Nanobody mutations against an ABM domain-containing protein

The surface covered by the binder combined helical segments, a stretch of beta sheet and adjoining loops, and it mixed hydrophobic side chains with charged ones. It belonged to an ABM domain-containing protein from the Terrabacteria group, and the sequence used may be a single domain of that protein. Every structure and outcome here came from a computer prediction of the interface, and none was measured in a laboratory.

Target sequence: MNDVNKYAMYGKLIAHPGQRDELVQTMLEAANQLDSMEGCELYIINVSVDDPDVVWITELWRDAEAHAASLQDENVLALIRKCKPLIAGAEPIKLRPVGGKGI

Starting nanobody (VHH) sequence: QVQLVESGGGLVQPGGSLRLSCAASGFTFSSYVMNWVRQPPGKGLEWVSDISWNGDETTYVDSVEGRFTIIRDNDKKMVYLQMTSLKTEDTAVYYCAKDPEDLLGLYLDHEGQGTQVTVSS

Predicted structure:
Amino acid sequence: MNDVNKYAMYGKLIAHPGQRDELVQTMLEAANQLDSMEGCELYIINVSVDDPDVVWITELWRDAEAHAASLQDENVLALIRKCKPLIAGAEPIKLRPVGGKGI
Amino acid sequence: QVQLVESGGGLVQPGGSLRLSCAASGFTFSSYVMNWVRQPPGKGLEWVSDISWNGDETTYVDSVEGRFTIIRDNDKKMVYLQMTSLKTEDTAVYYCAKDPEDLLGLYLDHEGQGTQVTVSS
């Protein structure tokens, strides 16, 4: 378990009522920019089945440095700024992966 | 121990102006995008504006563009919101918020008590 150096996060995003679909579309554009980014290993945009306003982001990065570098990409940042008017709240949950299928 | 203290709110007539201030401490202020968010009566938080770490780039929600100006002073660790042409719809508690290092949405979570702006005849 102590040899895994990956960076993982669950990001909870709460959309304004009626705006979750637009938020999802904007996040999917950001995810497409990450497809070419070295170090991004998984980036899944989920909608909550129980709360119609909630989006969950599942992220896995090669290491924390690769994740930090993504926040400097101008195209990613431009898409993130488009999300700001759609979001009523957010909570990051940082995780340290210790093993399992897919890693 | 991020601390953000908002001030400068008040009662103003439609068409009036106010300047809000936010004093920041407990983090490296000059490294972060700063935001204003507001909570109108009986509604959730709305993002209003942000400003890049060095002040070179600003964005605004459509409803305030052209009327509000976000400004920062990195030496004094202050962010401001200059509001003009105020409308009754601008009535809200206003909060400043720091962008997180890790996730876009956390700049919508405020740390301070906010400052009340009331636009009323």

Residues were numbered sequentially along each chain, not by an antibody scheme. Each step mutated the parent, meaning the best design so far, and was compared with it. The starting nanobody could not be placed on the target with confidence, so its contacts were unknown.

Step 1. Binder asparagine 35 was mutated to glycine, at the end of the first binding loop (CDR1), and leucine 106 to lysine, in the third (CDR3). Neither had known contacts. The pair was predicted to be harmful and was dropped. The binding position stayed uncertain, and the removal of one side chain could not be separated from the added charge on the other.

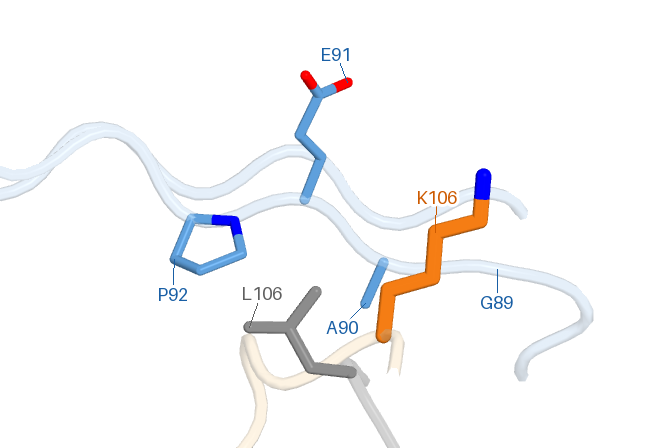
Leucine 106 to lysine, with the old side chain in gray, the new one in orange, and target Gly89, Ala90, Glu91 and Pro92 in blue. The close-ups each come from a single predicted structure, whose polar contacts are dashed; some don't hold up in repeat predictions, and the text doesn't count them.

Step 2. Two acidic CDR3 residues with no established partners were mutated together, aspartate 99 to tyrosine and glutamate 101 to tyrosine. The predicted effect was negative, and the parent was kept. The loop had traded two charges for two bulky rings, but there was no reliable pose to show what mattered.

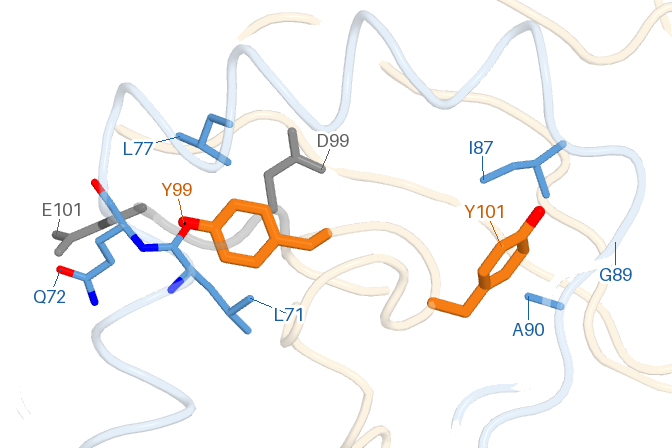
Aspartate 99 to tyrosine and glutamate 101 to tyrosine, with the old binder laid onto the new pose near target Leu71, Gln72, Leu77 and Ile87.

Step 3. In CDR3, still without defined contacts, the mutations were leucine 104 to asparagine and tyrosine 107 to tryptophan. Together they were predicted to be harmless but brought no gain, so the parent stayed. Neither new side chain touched the target consistently.

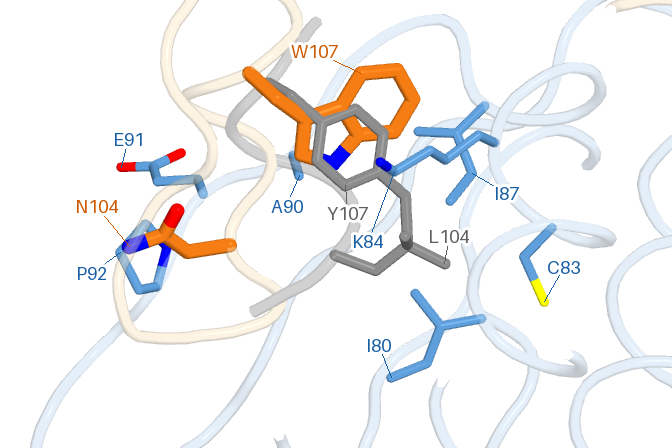
Leucine 104 to asparagine and tyrosine 107 to tryptophan, with target residues including Ile80, Lys84, Ile87 and Pro92.

Step 4. Binder aspartate 99, its partners still unknown, was mutated to tyrosine alone. This was predicted to impair binding and was discarded. The placement remained unreliable, but the tyrosine was evidently unfavorable even without the mutation at position 101.

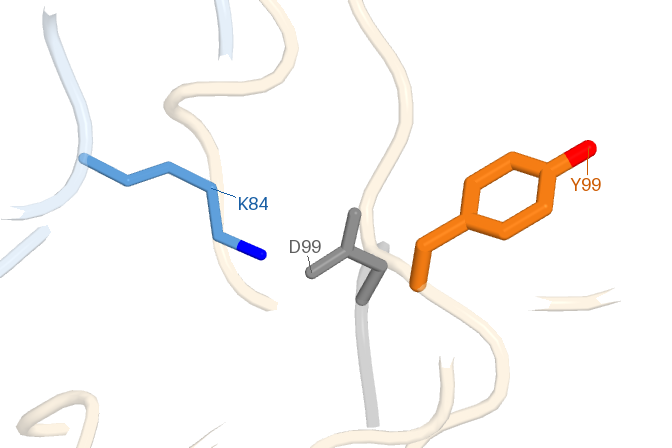
Aspartate 99 to tyrosine, beside target Lys84.

Step 5. Mutating the same aspartate 99 to lysine reversed the charge at the base of CDR3. The variant was inferior by the score and was set aside, again without a dependable pose. Since a ring and a positive charge had both fared worse, the position probably preferred something short or acidic.

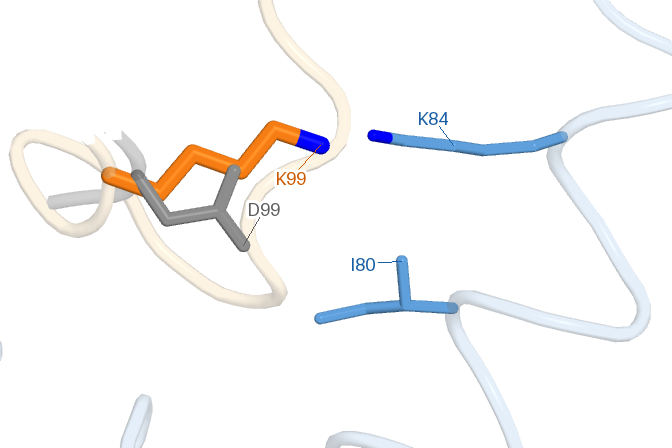
Aspartate 99 to lysine, with the old binder superimposed on the new pose near target Ile80 and Lys84.

Step 6. Binder glutamate 101, which had no assigned contact, was mutated to tryptophan, the largest aromatic residue. The change was predicted to be damaging and was not kept. The complex was too uncertain to explain why.

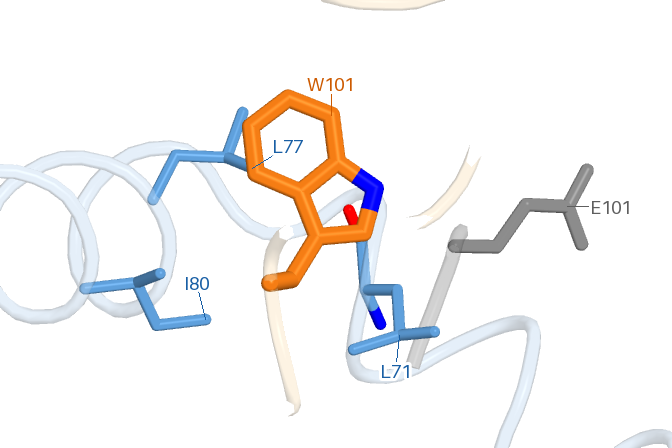
Glutamate 101 to tryptophan, with the old binder overlaid on the new pose beside target Leu71, Leu77 and Ile80.

Step 7. Proline 100, another CDR3 residue without known partners, was mutated to serine. This was predicted to improve binding, and the variant became the parent. Ser100 made no lasting contact with the target, yet the nanobody now had a pose in which contacts could be read. Proline restricts the backbone, so its removal may have let the loop present its other side chains better.

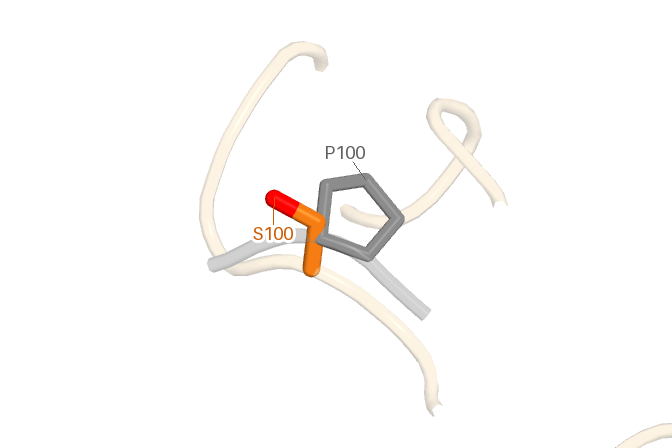
Proline 100 to serine, with no target residue near enough to be drawn.

Step 8. Binder leucine 104, which in the new parent lay against target Tyr43, Leu71, Val76 and Ile80, was mutated to proline. The predicted effect was negative, so leucine stayed. The variant could no longer be placed reliably. In this parent, the loop may have depended on the hydrophobic reach of leucine or on its freer backbone.

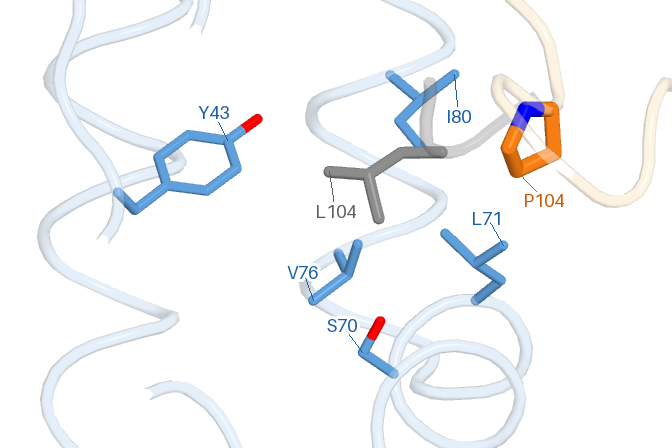
Leucine 104 to proline, among target Tyr43, Ser70, Leu71, Val76 and Ile80.

Step 9. Binder tyrosine 107, which rested on target Ala90 and Pro92, was mutated to glycine. Losing the whole side chain was predicted to be tolerated, and the parent was unchanged. Gly107 only grazed Ala90, which suggested that the packing of the ring had contributed little.

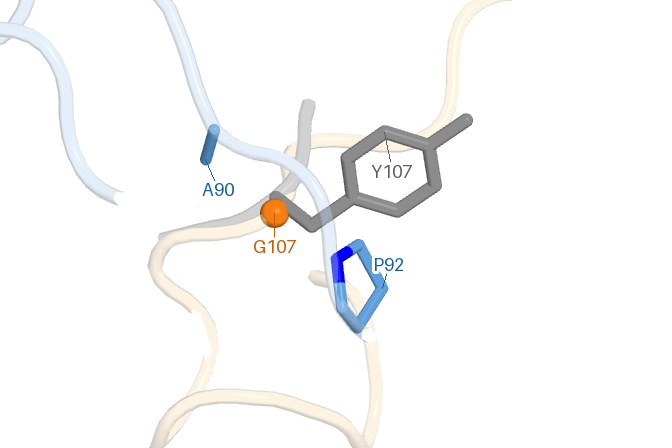
Tyrosine 107 to glycine, next to target Ala90 and Pro92.

Step 10. Aspartate 50, at the start of the second binding loop (CDR2), was mutated to threonine. It had formed salt bridges with target Arg81 and Lys84. The mutation was predicted to be severely damaging and was rejected, and the nanobody lost its well-defined pose. Neutral threonine probably could not replace a carboxylate that paired with two positive side chains about one helical turn apart.

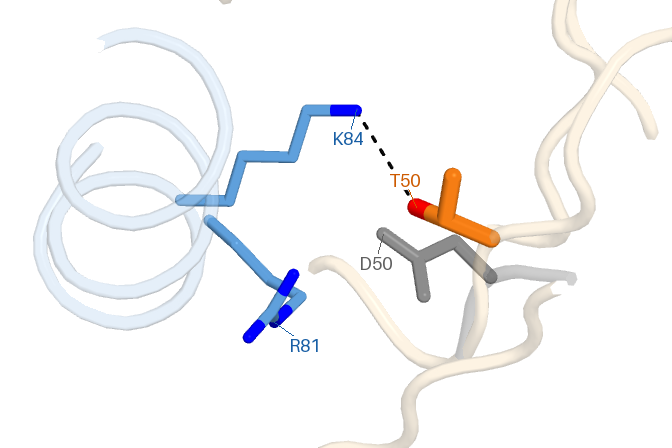
Aspartate 50 to threonine, with target Arg81 and Lys84.

Step 11. Binder tyrosine 107, still against target Ala90 and Pro92, was mutated to serine. This was predicted to be harmless, though it did not displace the parent. Ser107 kept the contact with Pro92. As with glycine, a large side chain appeared unnecessary here.

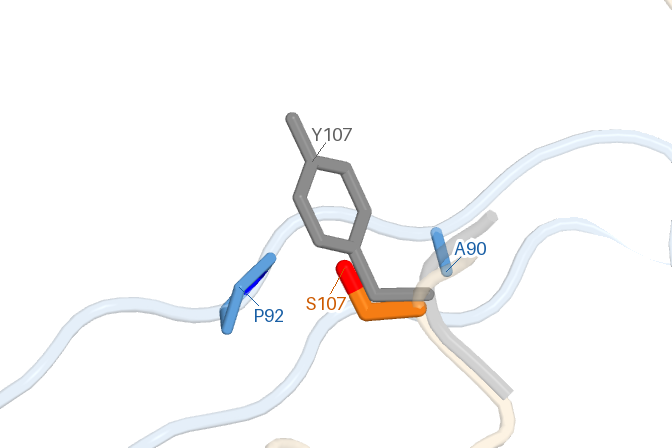
Tyrosine 107 to serine, next to target Ala90 and Pro92.

Step 12. Binder aspartate 99, now seen in a salt bridge with target Lys84, was mutated to glutamate, which has the same charge and one more methylene group. The change was predicted to impair binding and was dropped. Glu99 held no stable contact with the target. Taken with the tyrosine and lysine variants, this suggested that the position needed the short reach of aspartate, and that charge alone was not enough.

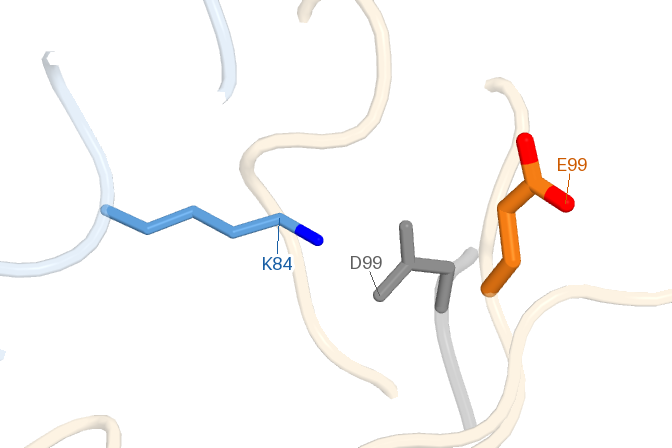
Aspartate 99 to glutamate, beside target Lys84.

Step 13. Valine 33 in CDR1, which only brushed target Lys84, was mutated to phenylalanine. This was predicted to be advantageous and was carried forward with Ser100. Phe33 packed against target Arg81, and binder Trp53 gained a contact with target Leu77. The larger ring probably filled space beside the helix, where the long arginine side chain offered a surface to lie on.

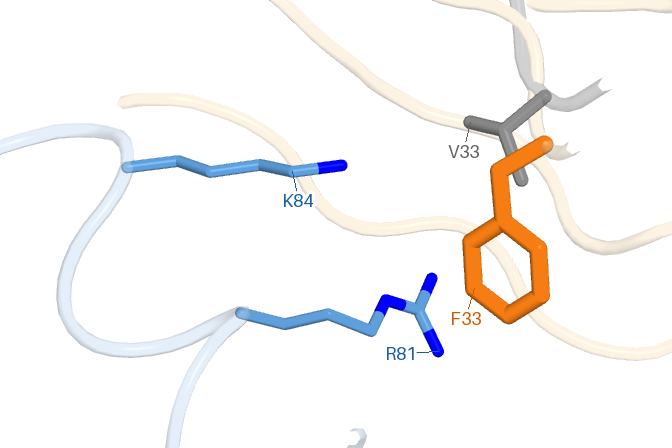
Valine 33 to phenylalanine, with target Arg81 and Lys84.

Step 14. Binder leucine 104, which now touched target Tyr43, Trp61 and Ile80, was mutated to proline in this newer parent. The result was predicted to be harmful and was not retained. Pro104 found no steady partner. Binder Asp102 gained packing on target Lys94, but binder Glu101 lost its backbone hydrogen bond to target His67 and its contact with Leu71, and binder Leu103 left target Gly11. The proline seemed to have shifted the surrounding loop.

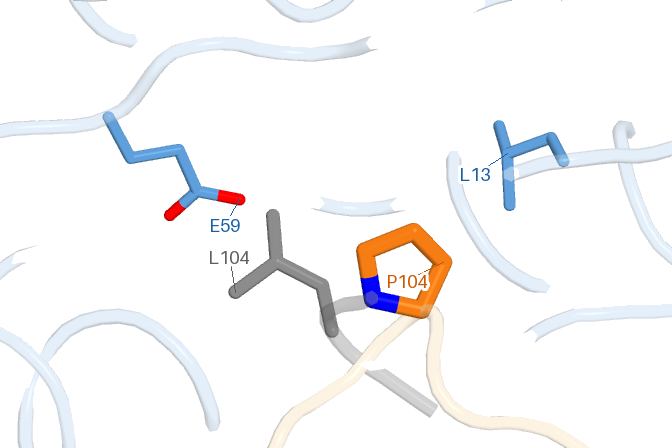
Leucine 104 to proline, with the old binder laid onto the new pose near target Leu13 and Glu59.

Step 15. Serine 52 to asparagine in CDR2 was combined with leucine 104 to proline in CDR3. The serine had scarcely reached target Arg81, while the leucine lay on target Tyr43, Trp61 and Ile80. The pair was predicted to be helpful, and this variant became the parent. Asn52 also only skimmed Arg81, but Pro104 now packed on Ile80. Target Arg81 gained packing from binder Asp50 and a backbone hydrogen bond with binder Glu57. Binder Asp102 exchanged target Met9 for Lys94, and binder Glu101 again lost target His67 and Leu71. Since proline alone had fared worse in the same parent, Asn52 made the difference, perhaps by settling CDR2 around Arg81. It was never tested alone, so whether the proline added anything remained unknown.

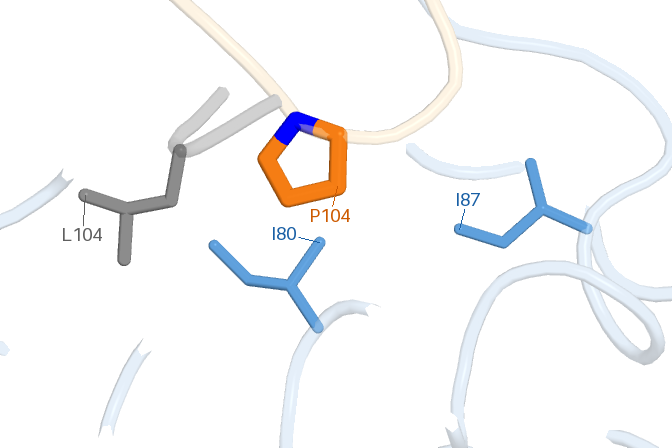
Leucine 104 to proline, with the old binder superimposed on the new pose beside target Ile80 and Ile87.

Step 16. Tryptophan 53 in CDR2, which leaned on target Leu77, was mutated to asparagine. The predicted effect was strongly negative, and tryptophan was kept. Asn53 made no persistent contact, and binder Leu103, in another loop, lost its packing on target Ala90 and Glu91. A small polar amide is a poor cover for leucine, and the large ring may also have helped to orient the whole nanobody.

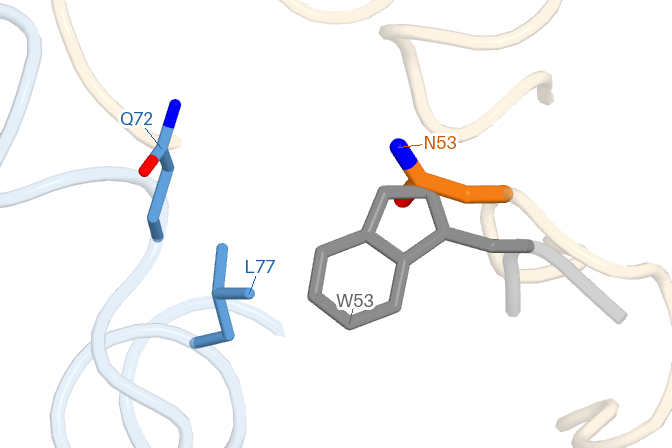
Tryptophan 53 to asparagine, with target Gln72 and Leu77.

The best design came from step 15 and carried valine 33 to phenylalanine, serine 52 to asparagine, proline 100 to serine and leucine 104 to proline. It was far superior to the start by the score, although its interface was predicted with only moderate confidence.

Final sequence: QVQLVESGGGLVQPGGSLRLSCAASGFTFSSYFMNWVRQPPGKGLEWVSDINWNGDETTYVDSVEGRFTIIRDNDKKMVYLQMTSLKTEDTAVYYCAKDSEDLPGLYLDHEGQGTQVTVSS

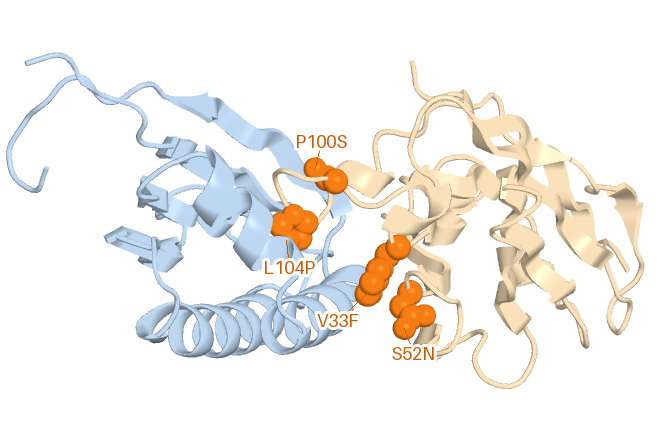
The whole final complex, with the target in pale blue, the binder in pale orange and the side chains that differ from the start as orange spheres.

Against the helical part of this target, the predictions favored acidic side chains flanked by aromatic ones. Binder Asp50 formed salt bridges with target Arg81 and Lys84, binder Glu57 with Arg81 and binder Asp99 with Lys84, which also made a hydrogen bond with binder Asn35. Around them, binder Phe33 covered target Leu77 and Arg81, Trp53 covered Leu77, and framework Trp47 lay on Lys84 and Pro85.

On the sheet, the modelled interface was largely hydrophobic. Binder Leu103 touched target Met9, Gly11, Leu13 and Ala90 through Pro92, while binder Leu106 met target Pro92 and binder Leu108 met target Ile87 and Ala88. Binder Asp102 added a salt bridge to target Lys94 and hydrogen bonds to Tyr7 and His67. None of these binder positions was mutated alone, so their roles rested on the structure.

Overall, the predictions favored aspartate at binder positions 50 and 99, large aromatic rings at 33 and 53, and serine over proline at 100, while position 107 tolerated small residues. They disfavored tryptophan at 101, proline at 104 unless Asn52 accompanied it, and longer side chains at 99, even an acidic one. The changes they opposed most strongly were the loss of the acid at 50 and of the ring at 53.